Side chains at the interface of a nanobody and a glyoxalase superfamily protein

The target, an actinomycete protein of the glyoxalase/bleomycin resistance protein/dioxygenase superfamily: MTDDHPLVHHVELWMDDLALAEKQWGPVLTALGCEPFQKWENGRSWRAGGSYVVIEQSPALRPGGHDRMRAGINHLALRAPALARDSALRSIALSVGWQERIDTGQALHLVDGQGFELELVYEE

The starting binder, a nanobody (VHH): QLQLVESGGGLVQAGGSLRLSCTASGSVASMGWFRQGPGKEREFVAYILIVYDLTYYADSVKGRFTISRDNAKNTLYLQMNSLKSEDTAVYYCAARRSGTAEPYVWGKGTRVTVSS

Computed backbone of the complex, before any changes:
Amino acid sequence: MTDDHPLVHHVELWMDDLALAEKQWGPVLTALGCEPFQKWENGRSWRAGGSYVVIEQSPALRPGGHDRMRAGINHLALRAPALARDSALRSIALSVGWQERIDTGQALHLVDGQGFELELVYEE
Amino acid sequence: QLQLVESGGGLVQAGGSLRLSCTASGSVASMGWFRQGPGKEREFVAYILIVYDLTYYADSVKGRFTISRDNAKNTLYLQMNSLKSEDTAVYYCAARRSGTAEPYVWGKGTRVTVSS
């Protein structure tokens, strides 16, 4: 499938610790089929098809950290193959420090070391 | 069209060893092994993230199985040591294409039977 025009062009997440974010997000995004895309002093991105995820420790970042219960982004949902039921994605995520919040049978909800939630929606 | 070809299955005595191979016909971001035993659901065995050279194992095989890859041959290996009867299964190679959200590509499987 060559859908190069997804509705979401990219998402950019600002985080306090880029090295931790890369350690945690890189393996999960790569397991979902992304490849490393951009790299600069304060940021990294990963791409699958026409869409990508950016993580940045921006010099403009204000103190206070992320709180998913404040107005803004509660979570990011990405498609995962039904394979998540085979525990490979869960095992990868846990090994790099994600914590499971809930597994609904249709989706796996993970929280990283900086309070961001990722929902992996199982699709066949 | 990415294709995966497994080989190396067979009959082996408990305590023995076997090496599975899986060759991919194109570029992949990650590869791994899954297995399905008689009357069981398919389960994760071992997985490698190629860009990061990181490997992961199911608890049931840690210390006994080793996943590895020959990048020049685009080939994934599973070295299985100290085999047990519960390792009897069809072993499937799976891969994700690089840079795409496409689902896993699966091989046809190779049967491993561990006899007592």

The site on the target included two helical stretches, G26 to L32 and S87 to V96, which offered largely nonpolar surface. Beside them lay loop backbone at G33 and G49 and strand residues such as E35, W46 and P81. Both chains are numbered sequentially, without an antibody numbering scheme.

All structures and outcomes here came from computational prediction, and none was measured. Each mutant was made from the best design so far.

1. Relative to the starting design, L54F with G99A made the predicted interaction far weaker. Binder L54 had only grazed target P27, whereas binder G99 had formed backbone hydrogen bonds with target G33 and G49. Alanine may have disturbed that pairing, but the mutant had no reliable pose and the two edits could not be separated.

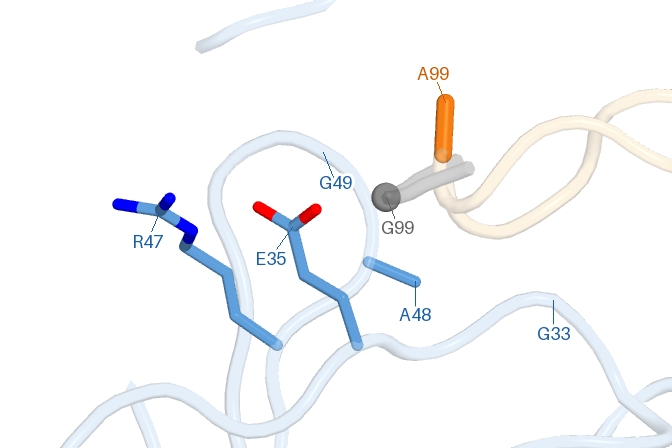
G99A laid onto the earlier pose, with the old residue gray, the new one orange, and target G33, E35, R47, A48 and G49 blue. Throughout, dashed lines are the polar contacts of just the one model drawn; some don't hold up in repeat predictions, and the text doesn't count them.

2. When Y52M and R96S were introduced, the modelled complex was weaker. Binder Y52 had rested on target G26, P27 and T30 and hydrogen-bonded to W46. Binder R96 had bonded to the backbone of target L32 and lain against P81. Methionine lacks the ring and hydroxyl, and serine lacks arginine's reach, so either could explain the loss, though the new geometry was uncertain.

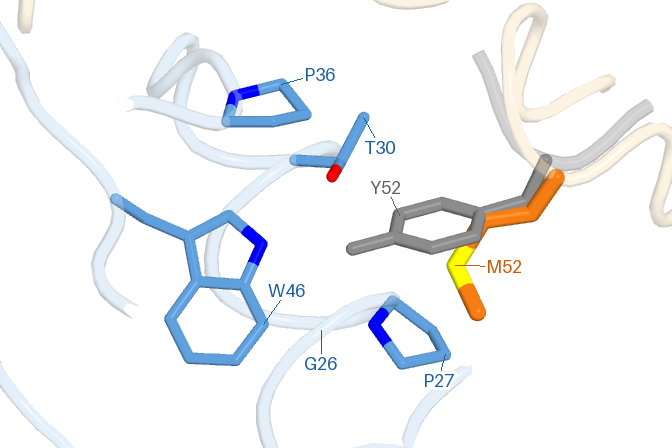
Y52M beside target G26, P27, T30, P36 and W46.

3. The binder carrying S30N and S98L underperformed the starting design in predicted binding. Binder S30 had scarcely met target T30, while binder S98 had hydrogen-bonded to target E35. Leucine would put nonpolar bulk beside a carboxylate, a plausible cost that no dependable structure confirmed.

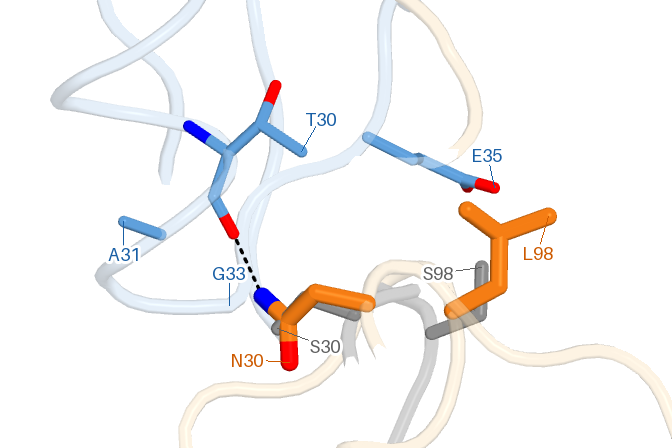
S30N and S98L with target T30, A31, G33 and E35.

4. Once R96G and R97Y were made, the binder was expected to grip far more loosely. Glycine removed the side chain that had reached target L32 and P81, while binder R97 had merely brushed target G33. The lost contacts or a floppier loop might be responsible, but the mutant could not be placed with confidence.

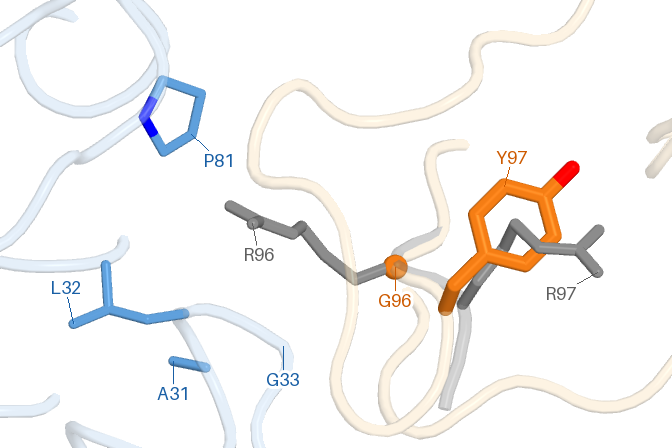
R96G and R97Y laid onto the earlier pose, near target A31, L32, G33 and P81.

5. The predicted affinity of the mutant with Y52V and Y56W fell sharply. Valine could not reproduce the hydrogen bond from binder Y52 to target W46, and tryptophan may have been too bulky where binder Y56 had met target I92 and S95. With the pose unresolved, both explanations remained tentative.

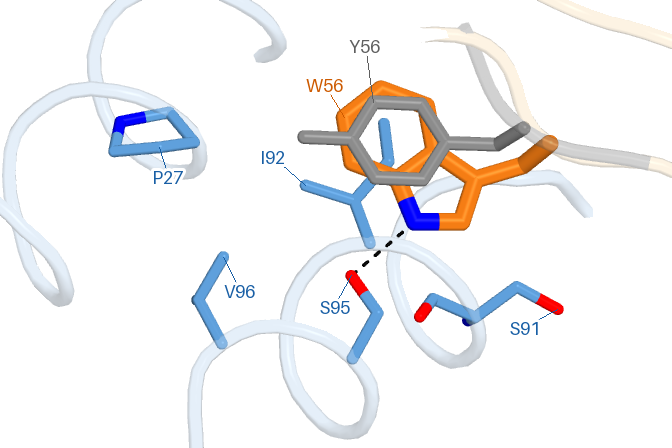
Y56W beside target S91, I92, S95 and V96.

6. S98A with E102K left the predicted interaction about as strong as before, and neither edit was kept. Binder A98 lost serine's hydrogen bond to target E35, and binder position 102 traded a glancing contact with target M1 for one with T2. The bond to E35 therefore seemed dispensable, unless the lysine compensated.

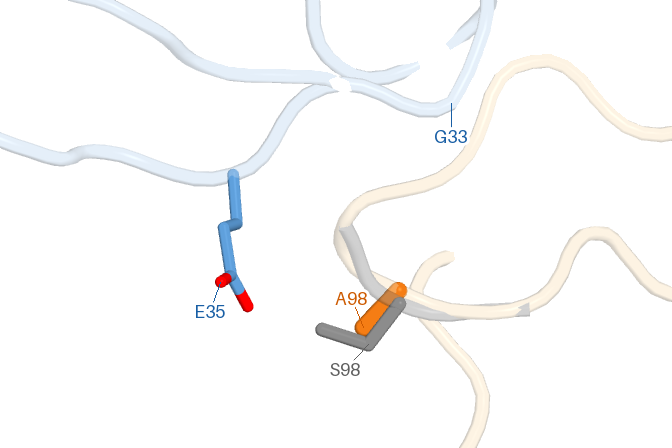
S98A beside target G33 and E35.

7. When S30Y and Y56F were introduced, the computed complex was far weaker. One edit put a large ring where binder S30 had skimmed target T30. The other removed only a hydroxyl from the ring lying on target I92 and S95. The first was the bigger chemical change, but no trustworthy pose showed which mattered.

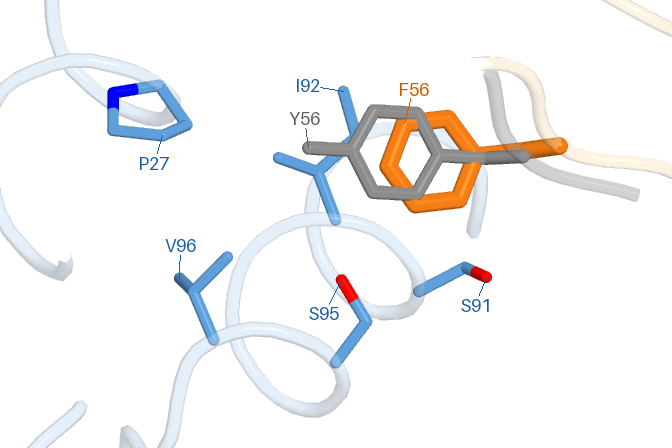
Y56F near target P27, I92 and S95.

8. The binder carrying R96D and A101G fell short of the starting design in predicted binding, and its placement was uncertain. Aspartate reversed the charge and could not donate arginine's hydrogen bond to the backbone of target L32. Glycine removed a methyl group that had lightly touched target L32 and A48. Either change could have contributed.

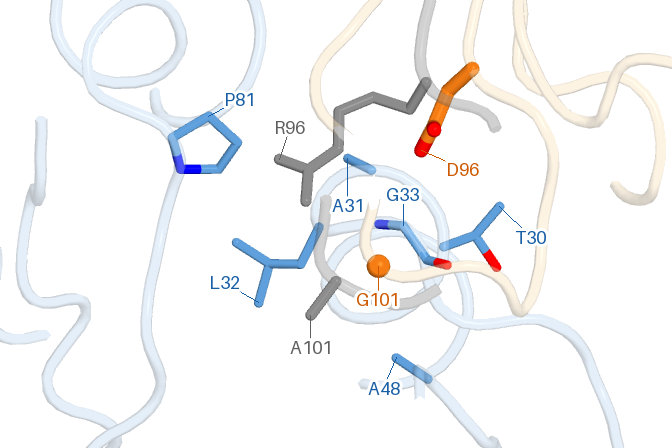
R96D and A101G with target L32, G33, A48 and P81.

9. Once S30D and G99R were made, the predicted grip loosened. Both edits added charge, one at the marginal contact with target T30 and the other at the backbone pairing with target G33 and G49. Arginine may have fitted that loop poorly, although no reliable structure emerged to show it.

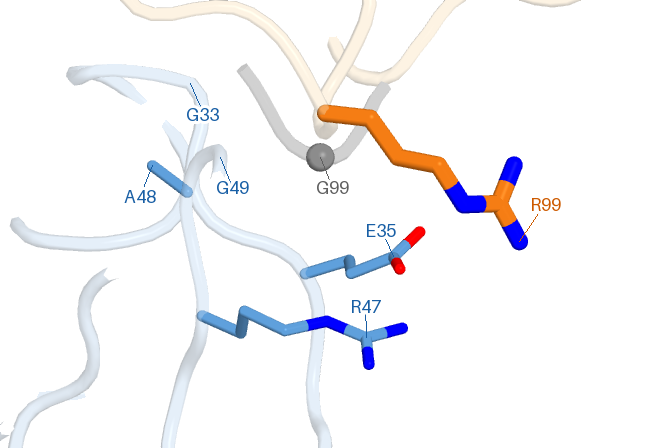
G99R laid onto the earlier pose, among target G33, E35, R47 and G49.

10. With Y52T and Y56F, predicted affinity dropped steeply, and the pose was left in doubt. Phenylalanine retained a ring for target I92 and S95, but threonine was probably too short to cover target G26, P27 and T30 and still reach W46. Suspicion fell on binder position 52, without proof.

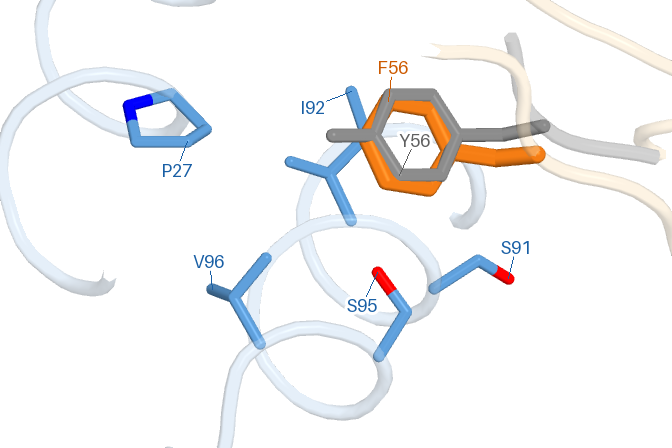
Y56F with target S91, I92, S95 and V96.

11. Relative to the starting design, A101I with Y104L made the predicted interaction stronger, and this mutant became the best design so far. Where alanine had hardly reached the target, binder I101 nestled against target L32, G33, A48, R79 and P81. Binder L104 gave up tyrosine's contacts with target P81 and L83, while binder P103 settled onto P81. Binder R96 also lost its hydrogen bond to target L32. Better nonpolar filling at position 101 plausibly outweighed the losses, though neither edit was tested alone.

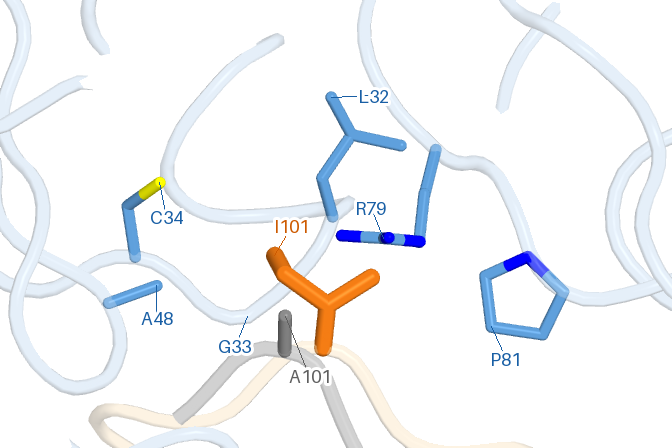
A101I among target L32, G33, A48, R79 and P81.

12. When Y56W and G99K were introduced, the modelled complex was far weaker than the best design so far. Both enlarged residues already in contact, binder 56 with target I92 and S95, and binder 99 with target G33 and G49. A poor fit at either was possible, but the mutant's arrangement could not be established.

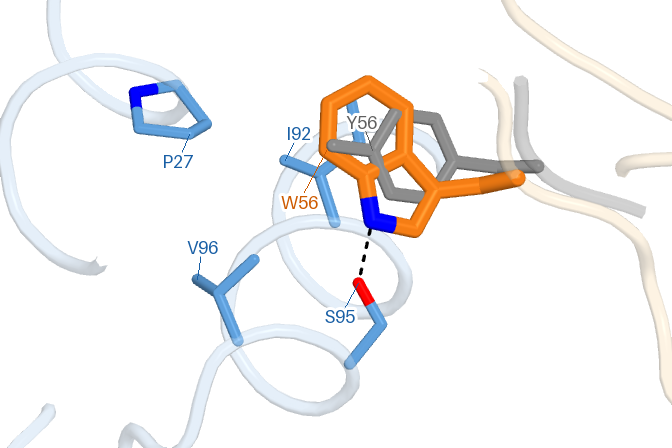
Y56W beside target P27, I92, S95 and V96.

13. The binder carrying A29G and L104H far outperformed the best design so far in predicted binding, and both edits were carried forward. Unlike leucine, binder H104 lay against target D86, where a polar ring may suit the acidic side chain. Binder position 29 made no lasting contact before or after. Elsewhere, binder R96 regained its hydrogen bond to target L32, and binder S98 lost its bond to target E35. These modest shifts did not fully explain so large a gain.

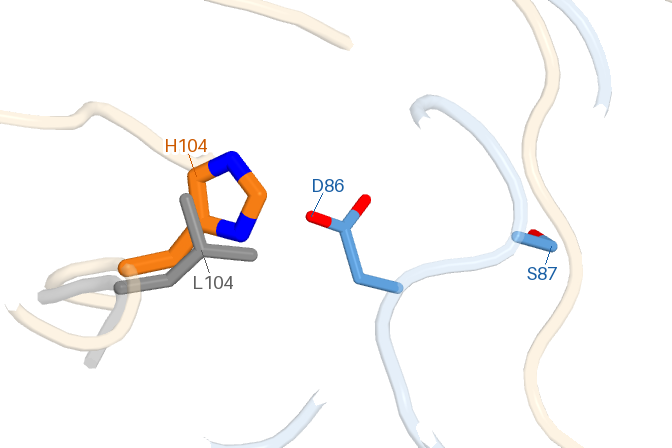
L104H beside target D86 and S87.

14. Once Y56F and G99N were made, the binder was expected to grip more tightly, and this became the best design so far. Binder F56 still rested on target I92 and S95, suggesting that the hydroxyl was unnecessary here. Binder N99 preserved the backbone pairing with target G33 and G49, lay against E35 and R47, and added a side-chain hydrogen bond to the G49 backbone. Its short amide may thus supply what alanine, arginine and lysine did not, though no mutant isolated it. Binder S98 recovered its bond to target E35, while binder R96 lost its bond to target L32 and binder H104 left target D86.

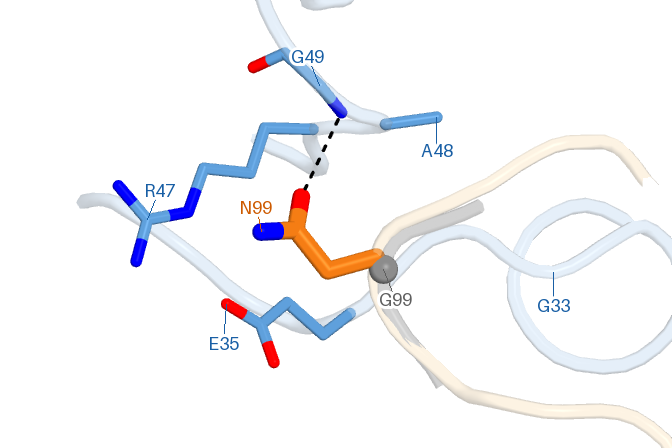
G99N among target G33, E35, R47, A48 and G49.

15. The computed affinity of the mutant with Y47F and L49N decreased greatly. Binder F47 kept tyrosine's contact with target I92 but lost A88. Binder L49 had bridged both helical stretches through target P27, T30, A31 and I92, whereas asparagine hydrogen-bonded to T30 and the P27 backbone. Binder N99 also lost its backbone pairing with target G49. The new polar bonds apparently could not repay these losses.

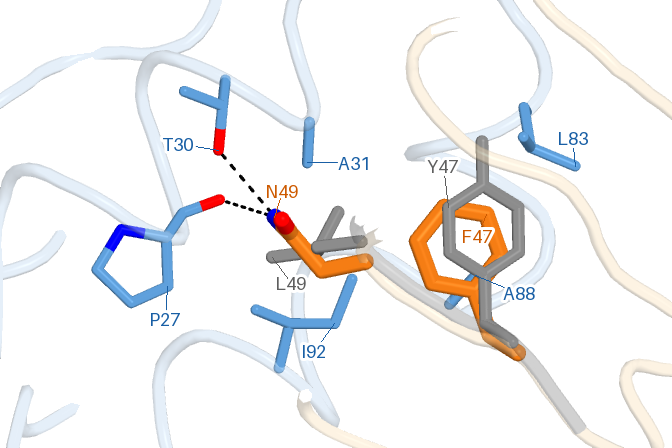
L49N and Y47F with target P27, T30, A31, A88 and I92.

16. Relative to the best design so far, L49F with Y52D made the predicted interaction far weaker, with no credible pose. Phenylalanine may have crowded the space leucine filled between target A31 and I92, while aspartate put a short, charged group in place of the ring covering target G26, P27 and T30.

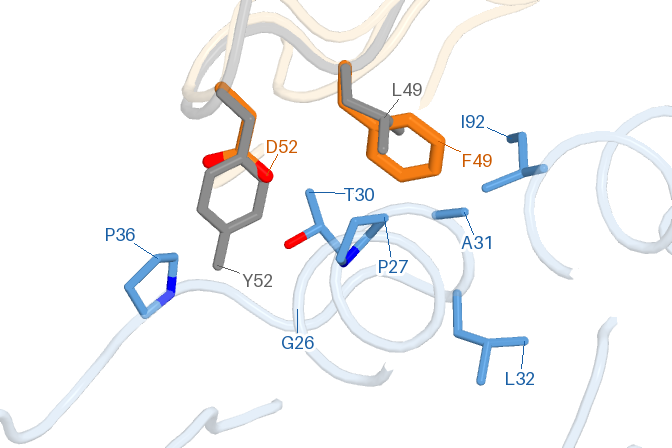
L49F and Y52D laid onto the earlier pose, near target G26, P27, T30, A31 and I92.

The best design overall was mutant 14. It differed from the start by A29G, Y56F, G99N, A101I and Y104H, had a confidently modelled interface, and was predicted to bind far better.

Its sequence: QLQLVESGGGLVQAGGSLRLSCTASGSVGSMGWFRQGPGKEREFVAYILIVYDLTFYADSVKGRFTISRDNAKNTLYLQMNSLKSEDTAVYYCAARRSNTIEPHVWGKGTRVTVSS

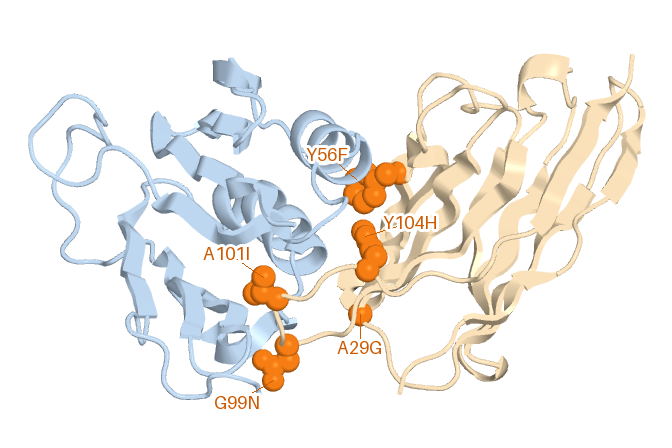
The final complex, with the target pale blue, the binder pale orange and side chains differing from the start as orange spheres.

Against the target's helices, the predictions favored well-fitted nonpolar side chains: leucine at binder position 49, tyrosine at 52 with its bond to target W46, and a single aromatic ring at 56, supported by binder F34, F44 and Y47 around target A88. In the binder's long loop, they favored arginine at 96, backbone pairing through 99 and 100, a short amide at 99 and a branched hydrophobe at 101. Glycine at 29 and histidine at 104 were favored as a pair, for unclear reasons.

Because edits came in pairs, the warnings were provisional. The predictions disfavored mutants that replaced binder S30, L49, Y52 or R96, or that placed tryptophan at 56, leucine at 98, or alanine or a long basic side chain at 99.